# Reading the interface between a minibinder and a Dyella monooxygenase

The target was an antibiotic biosynthesis monooxygenase from Dyella, possibly a single domain of it: MPNRSLFAVVFEVKPHPAYKDDYLRIAAGLRPALTKVPGFLENERFRSCSRDGYLLSLSLWDNEKALVQWRTLEQHHAAQVRGREGVLDDYRIRVGEVTRVAGRFADRHIGWMRQDQTQVGQVTALTIVDGILPRDCALNQLIDAARPQVLDHDVFEHFNTGERSAVLAGWHTQQEADDFAELAIRGSDAGANIYAIRVIRDYSLKDRREAPQYYPTNR

The starting design was an 89-residue minibinder: SMSVAEVRSLMQQIQRVVRRLQNDFGDNVQELLRELRRLAREFMMGDFDVDDLSDDDKKSFRNTMIMLFVVFDMFNDPEMLFMVEEFMQ

Here is the predicted structure of the unmutated complex.
């Protein structure tokens, strides 16, 4: 049986308010072409229920192409554009390997393809629970169970249905993320997609230490 | 250094490729992505000042950058996504 690993790109973004609709329209138009990309499994886009203007883009891939090796960056980009205005107000990208899965990809044989994890910040692992219907007690119970240990969380809703919710939770340890995923698996309806993720790279607008680097043409 | 006309031409070419990905990718998504990477690198490595652009070209610039962010995020190209992020910082 081929290695059927699962990698996640967790992209939280706040587009500048003037460009949010353009951002969403462009993304929606690009979704059909994604099905033609080798290794692509899924992309889902959500809006935050608690952080105005924030979006979540979750992408799943069958290989480590989502990860980028550190390389030395030449500084020839240092002064390319002057007076520019950002089109994003904020972003954070976390990339990692899925360590627990339920739902659409539950038949995957999750392996430990990577052993490394992020060296920045306190959040080293994530859990995503996608598909929670607005039956308030199930969602509230999941969040309540997380509060003693969770470092941060947010609740999102799908753009397409509006009746499904997703929780993104950040943890200090992988064990905590995996345990929350198992709790969610036991408590969720059969239609839910659940992922625990070991964070391998974590970078944001303000902390670029783990961001990919431009490489010179020589390797 | 790149003239305003050269900047406008690159932005138009980038937008055309993104629109083909959106509307008519029928032949080869990978070839379109490869061309987009080439154009985006030429654009972002170019020497120009956004303040020299007209108001219409500044609007086109912001739209072009949004398109690049969205494409390189959705198609999982973190090296180009980082380059776009660095270019805008």
């Amino acid at each position: 049986m081929p290695n059927r690993s699962l990698f996640a790109v967790v992209f939280e973004v706040k587009p500048h308010p003037a460009y949010k609709d353009d951002y969403l329209r462009i993304a929606a138009g690009l979704r059909p072409a994604l099905t033609k990309v080798p290794g692509f499994l899924e992309n889902e886009r959500f809006r935050s229920c608690s952080r105005d203007g924030y979006l979540l883009s979750l992408s799943l891939w069958d290989n480590e192409k989502a990860l980028v090796q550190w390389r030395t960056l030449e500084q020839h980009h240092a002064a390319q554009v002057r007076g520019r205005e950002g089109v994003l107000d904020d972003y954070r990208i976390r990339v990692g390997e899925v360590t627990r899965v339920a739902g659409r990809f539950a038949d995957r044989h999750i392996g430990w393809m990577r052993q490394d994890q992020t060296q920045v910040g306190q959040v080293t692992a994530l859990t995503i629970v996608d598909g929670i219907l607005p039956r308030d007690c199930a969602l509230n119970q999941l969040i309540d169970a997380a509060r003693p240990q969770v470092l941060d969380h947010d609740v999102f809703e799908h753009f397409n249905t509006g009746e499904r919710s997703a929780v993104l939770a950040g943890w200090h340890t992988q064990q905590e993320a995996d345990d929350f995923a198992e709790l969610a698996i036991r408590g969720s309806d059969a239609g839910a997609n659940i992922y625990a993720i070991r964070v391998i790279r974590d970078y944001s607008l303000k902390d670029r230490r783990e961001a990919p680097q431009y490489y010179p043409t020589n390797r | 250094s790149m003239s305003v006309a050269e900047v406008r031409s690159l932005m138009q070419q980038i937008q055309r490729v993104v629109r083909r990905l959106q509307n008519d990718f029928g032949d080869n998504v990978q070839e379109l992505l490869r061309e987009l990477r080439r154009l985006a690198r030429e654009f972002m490595m170019g020497d120009f000042d956004v303040d020299d652009l007209s108001d219409d070209d500044k609007k086109s610039f912001r739209n072009t950058m949004i398109m690049l962010f969205v494409v390189f995020d959705m198609f999982n190209d973190p090296e180009m996504l980082f380059m776009v992020e660095e270019f805008m910082q």

The site included a target helix bearing Ile26, Leu30 and Ala33, strand residues such as Phe11 and Tyr91, and loops around Val87 and Arg208. Binder helix 3 supplied much of the contact, flanked by helices 1, 2 and 4. Every structure and outcome here reflects a computer model's view of the interface, not a laboratory measurement.

Each mutant was made from, and compared with, the running best, initially the starting design.

## 1. M65W, F69W, V71L, N76M

Binder Met65 and Phe69 lay against target Val87, binder Val71 against target Leu30, and binder Asn76 against target Trp61 and Ala66. Together, these mutations worsened predicted binding. The mutant could not be placed reliably, so no contacts explained the loss, though two tryptophans may have crowded the interface.

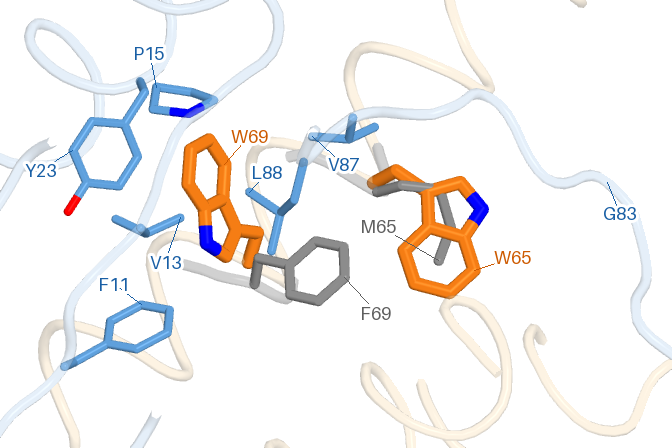
F69W and M65W near target Phe11, Val87 and Leu88, with old side chains gray, new ones orange and target residues blue. Only one of the repeated predictions is pictured each time, with dashes for its possible hydrogen bonds; only those that persist from model to model count as bonds in the text.

## 2. I66L

Ile66, on binder helix 3, touched target Tyr19, Tyr23, Ile26 and Val87. The I66L variant gained predicted affinity and became the running best. Leucine kept the last three contacts and exchanged target Tyr19 for Asp22. Equally hydrophobic but branched farther from the backbone, it may have suited both the pocket and its own helix better.

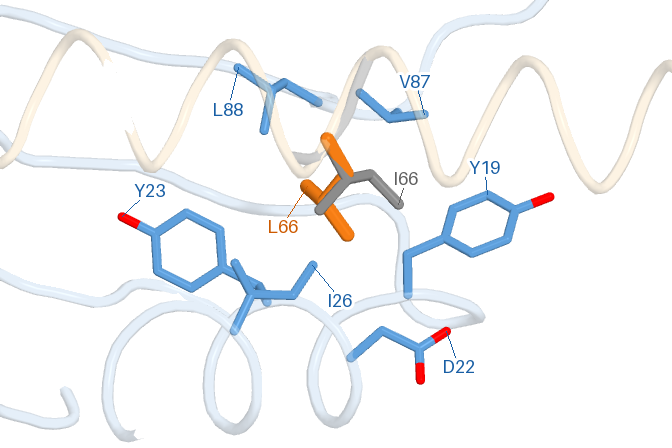
I66L among target Tyr19, Asp22, Tyr23, Ile26 and Val87.

## 3. F61T, L66E, V70I, E85M

Binder Leu66 and Val70 shared target Tyr23 and Ile26. Binder Phe61 touched target Glu85, while the binder's own Glu85 formed a salt bridge with target Arg208. The combination greatly weakened modelled affinity. Binder Glu66 sat near target Asp22, suggesting charge repulsion, but the salt bridge and position 61's contact also vanished, so no single mutation could be blamed.

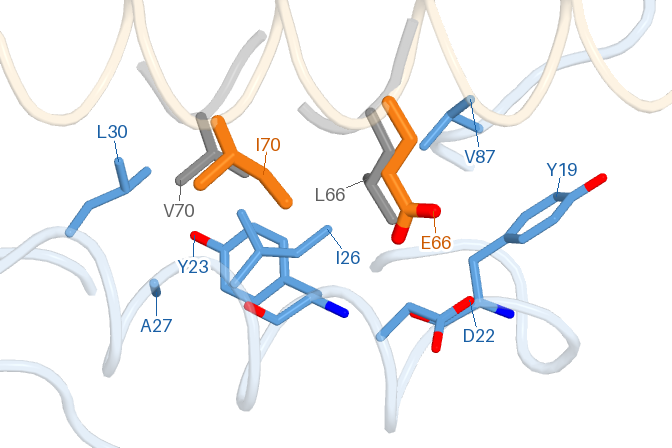
L66E and V70I beside target Asp22, Tyr23 and Ile26.

## 4. F25M

Phe25, in a binder loop, covered target Pro32, Ala33 and Lys36. Computed affinity with F25M trailed far behind that of the running best. Methionine retained only the proline contact, probably because a thin, flexible chain could not cover the same surface as a ring.

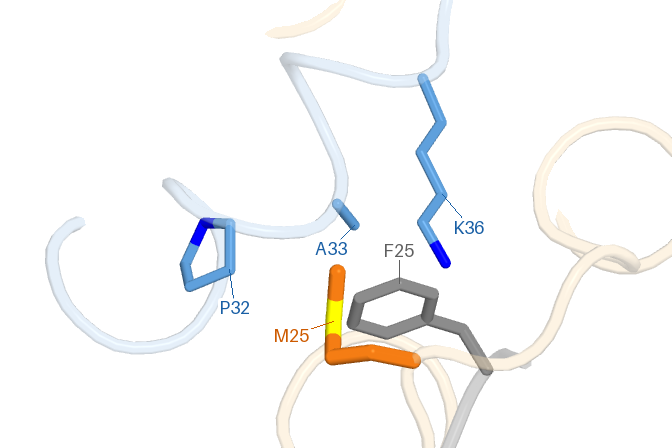
F25M beside target Pro32, Ala33 and Lys36.

## 5. V29D

Val29, on binder helix 2, rested against target Ala33 and Lys36. V29D made predicted binding much worse. No dependable arrangement emerged, but a charge may have been costly where valine had offered nonpolar packing, even with a lysine nearby.

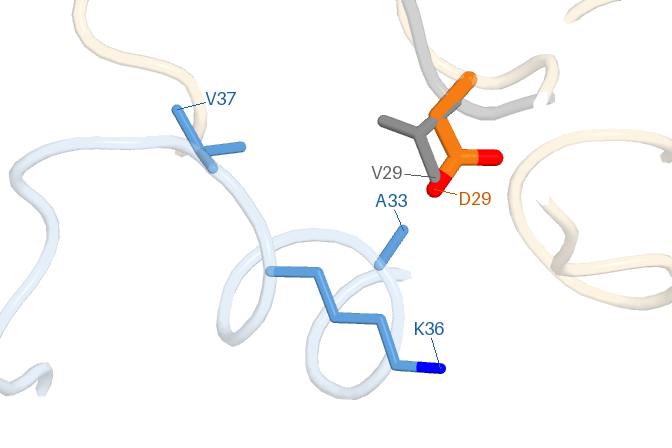
V29D near target Ala33, Lys36 and Val37.

## 6. L21Q, F25M, E85R, E86Q

Binder Leu21 grazed the target helix that binder Phe25 covered, and binder Glu85 and Glu86 both paired with target Arg208. This variant suffered a large loss of predicted affinity. Its placement was uncertain. F25M had been damaging alone, and removing two negative charges beside an arginine may have added to the cost.

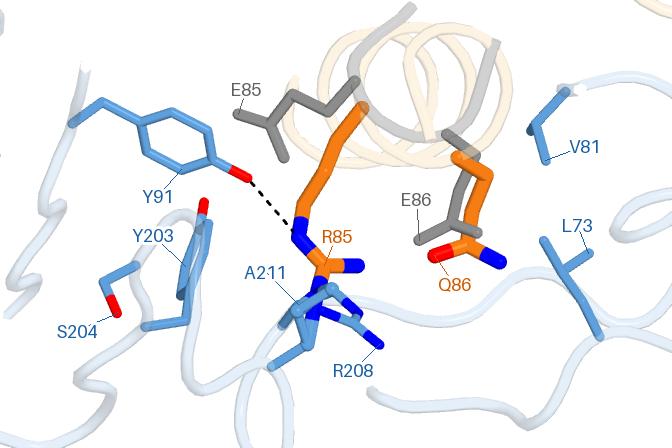
E85R and E86Q near target Tyr91 and Arg208.

## 7. D73I

Asp73, on binder helix 3, sat against target Phe11. D73I greatly improved modelled affinity and joined I66L in the running best. Isoleucine kept that contact and reached target Ile93. Burying a carboxylate strips away favorable interactions with water, so a hydrocarbon probably suited these nonpolar strand residues much better.

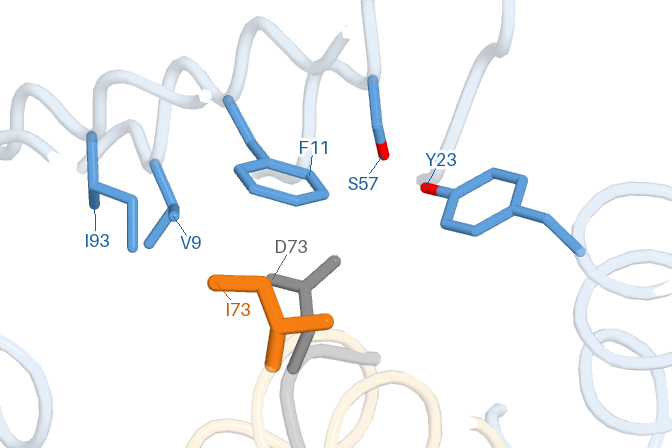
D73I near target Val9, Phe11, Ser57 and Ile93.

## 8. R62K, N76A, F82G, Q89N

Binder Arg62 hydrogen-bonded to target Tyr19, and binder Asn76 to the backbone of target Ala66. Binder Phe82 met target Trp70 and Ala211 through Gln213, while binder Gln89 brushed target Arg208. This mutant's expected affinity fell far below that of the running best. Both hydrogen bonds disappeared, although the lysine made another, and glycine retained almost no contact. The individual costs could not be separated.

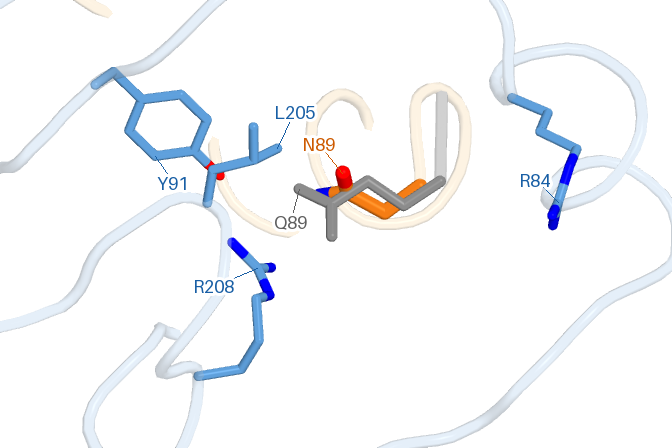
Q89N near target Tyr91, Leu205 and Arg208.

## 9. L21P, Q30E, R62T, F75P

Binder Leu21 and Phe75 shared target Leu30, binder Gln30 skimmed target Lys36, and binder Arg62 bonded to target Tyr19. These mutations sharply worsened predicted binding. The model settled on no convincing complex. Proline lacks a backbone amide hydrogen, so the two prolines may have disrupted binder helices 1 and 3.

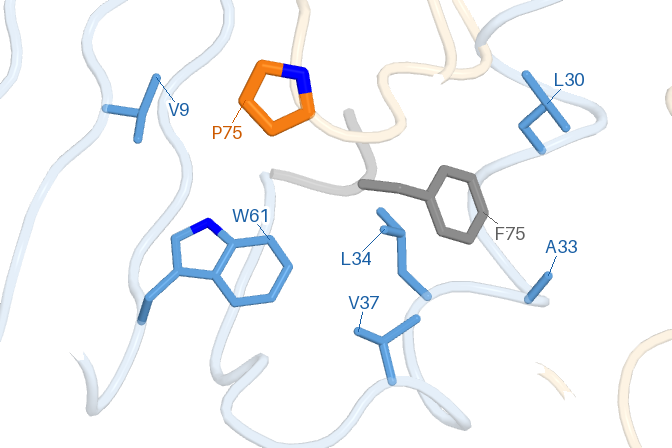
F75P, laid onto the earlier design's pose, near target Leu30, Leu34 and Val37.

## 10. R62F

Besides its hydrogen bond, Arg62 on binder helix 3 packed against target Tyr19 and Val87. The R62F variant lost predicted affinity. Phenylalanine kept both packing partners and added target Gly83, which suggested that the missing hydrogen bond or charge mattered more than extra packing.

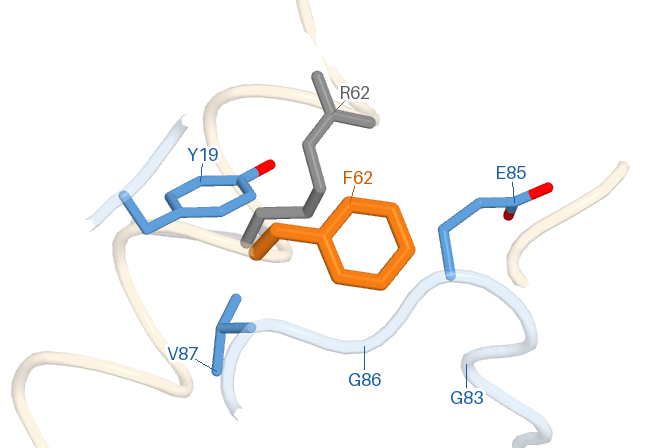
R62F beside target Tyr19, Gly83 and Val87.

## 11. N63L

Asn63, on binder helix 3, only just reached target Ile26. N63L left computed affinity about as it was and was set aside. Leucine touched target Asp22, an acidic partner that probably offered it little.

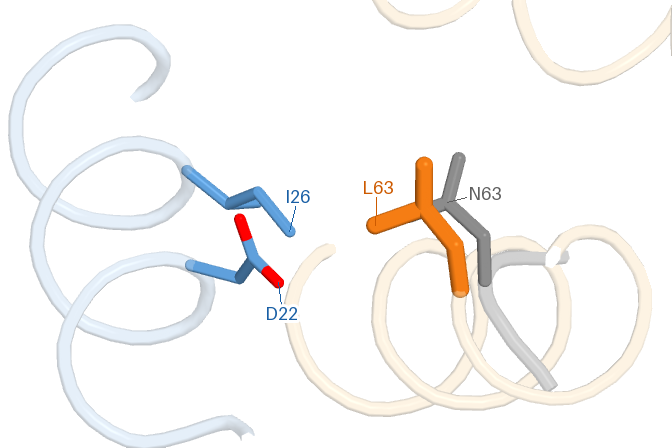
N63L near target Asp22 and Ile26.

## 12. F75D

Phe75, at the end of binder helix 3, nestled among target Leu30, Ala33, Leu34 and Val37. Predicted affinity with F75D trailed that of the running best. Aspartate formed a salt bridge and a backbone hydrogen bond with target Lys65, apparently too little to repay the lost hydrophobic packing.

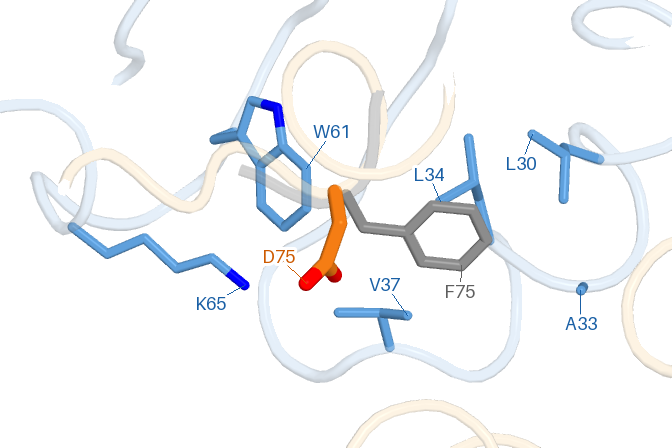
F75D near target Leu30, Leu34, Val37 and Lys65.

## 13. L66Y

Binder Leu66 lay between target Asp22, Tyr23, Ile26 and Val87. L66Y made modelled binding much worse. Tyrosine touched more residues, including target Pro15 and Leu88, but lost target Ile26, and some contacts elsewhere slipped. The larger ring may have nudged the binder out of its fit.

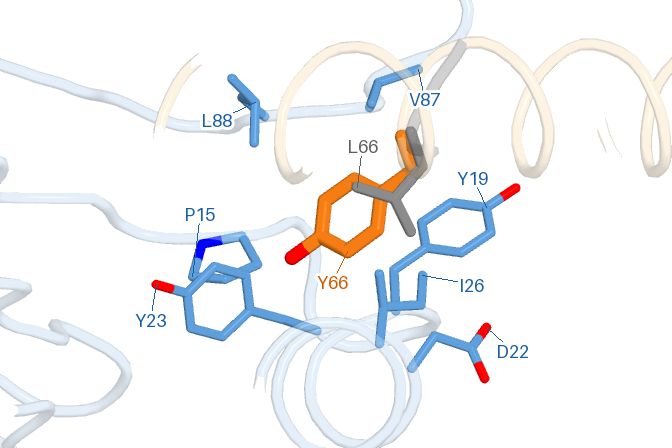
L66Y among target Pro15, Tyr23, Ile26 and Leu88.

## 14. F61L, N63L, F82G, E85V

On binder helix 3, Phe61 touched target Val81 and Asn63 grazed target Ile26. On binder helix 4, Phe82 covered the loop around target Pro212, and Glu85 bonded to target Tyr91 and Arg208. This variant gained predicted affinity, and all four mutations entered the running best.

Binder Val85 packed against the same two partners without polar bonds, and binder Leu63 met target Asp22, while binder Leu61 and Gly82 made little contact. Hydrogen bonds appeared elsewhere, to target Lys36 and Arg82, so smaller side chains may have let the binder resettle. No single mutation earned the credit: N63L alone had changed little, and F82G had also appeared in a losing combination.

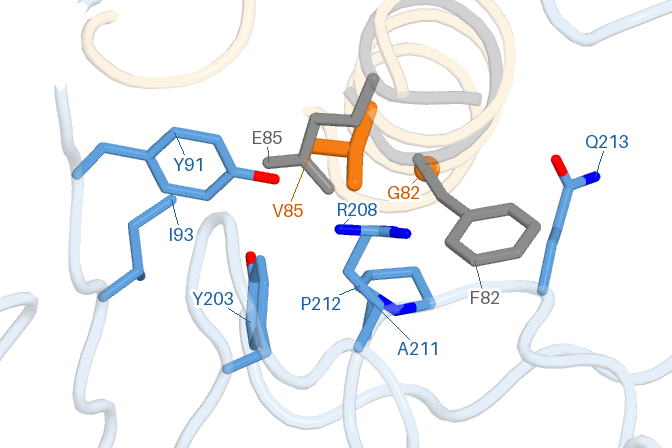
F82G and E85V near target Tyr91, Arg208 and Pro212.

## 15. L61I

Leu61, on binder helix 3, had no lasting contact with the target. Expected affinity with L61I roughly equalled that of the running best, which stayed unchanged. Isoleucine found no steady partner either, probably explaining the indifference.

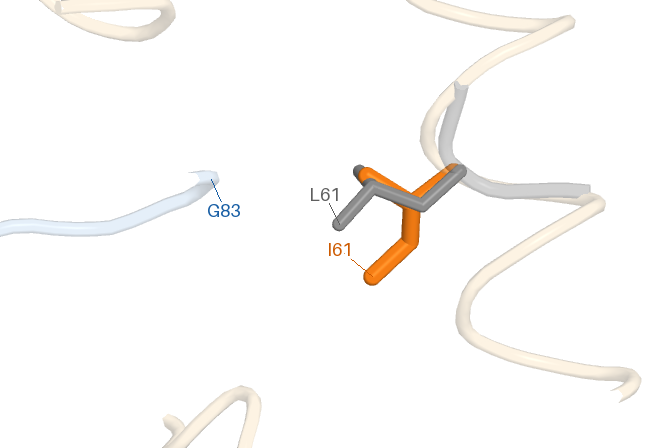
L61I near target Gly83.

## 16. K59L

Lys59, on binder helix 3, lightly brushed target Tyr19. K59L left predicted binding essentially alone and was not kept. Leucine made the same glancing contact, suggesting a position too peripheral for its charge to matter much.

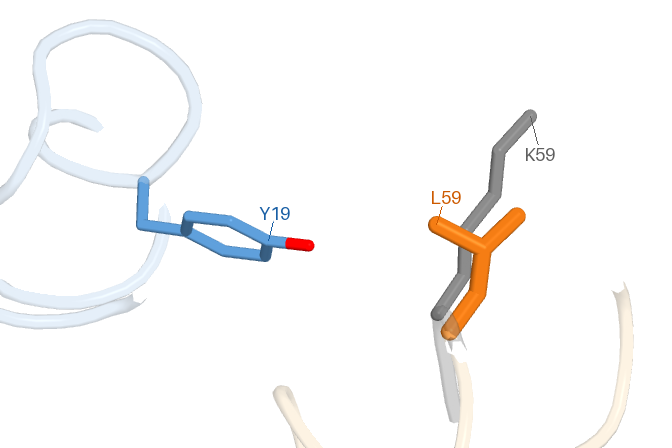
K59L near target Tyr19.

## 17. V29Y, E79Y, F87N, M88Q

Binder Val29 touched target Ala33 and Lys36. On binder helix 4, Glu79, Phe87 and Met88 met target Trp70, Arg82 and Leu88, respectively. This variant lost computed affinity. Binder Tyr29 hydrogen-bonded to the backbone of target Lys36, but all three new helix 4 residues made only faint contact, which may have outweighed that bond.

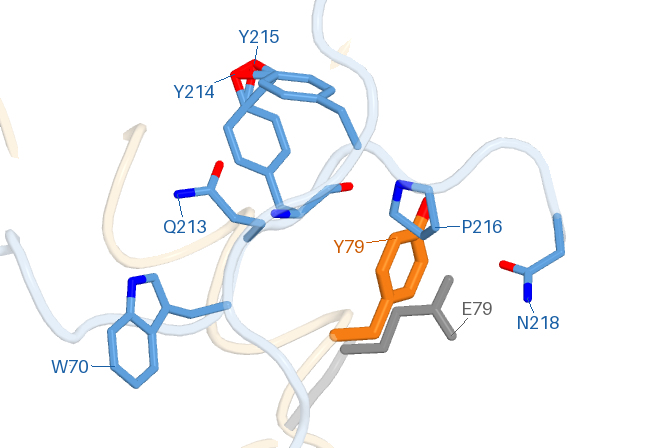
E79Y near target Trp70, Gln213 and Tyr214.

## What the target asks of a binder

The overall best was mutant 14, carrying F61L, N63L, I66L, D73I, F82G and E85V. Its predicted binding far surpassed that of the start, and its interface was modelled with confidence.

Final sequence: SMSVAEVRSLMQQIQRVVRRLQNDFGDNVQELLRELRRLAREFMMGDFDVDDLSDDDKKSLRLTMLMLFVVFIMFNDPEMLGMVVEFMQ

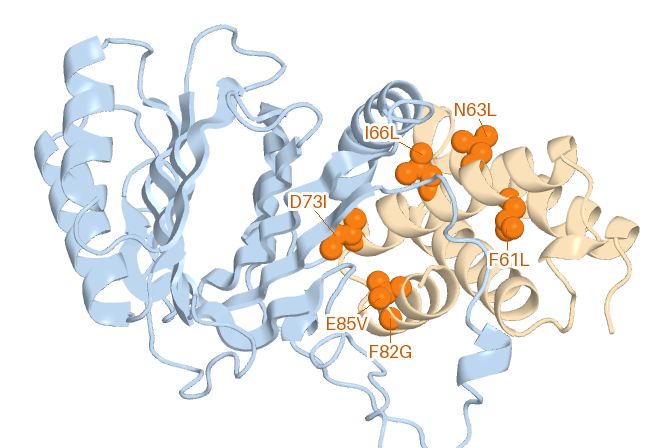
The final complex, with the target pale blue, the binder pale orange and side chains that differ from the start as orange spheres.

The predictions favor a well-fitted hydrophobic face on binder helix 3: leucine at 66 against target Tyr23 and Ile26, isoleucine at 73 against target Val9, Phe11 and Ile93, and phenylalanine at 75 against target Leu30 and Leu34. Around that core, they favor binder Phe25 and Val29 over target Ala33, and binder Arg62 bonded to target Tyr19. Binder positions 59, 61 and 63 tolerated the single swaps tried, while binder Gly82 and Val85 were supported only as part of a group.

The predictions argue against acidic side chains on the nonpolar patches, a bulky ring at binder position 66, a thinner chain at 25 and, less directly, prolines in the helices. They favor matching each patch in size and polarity over simply adding contacts.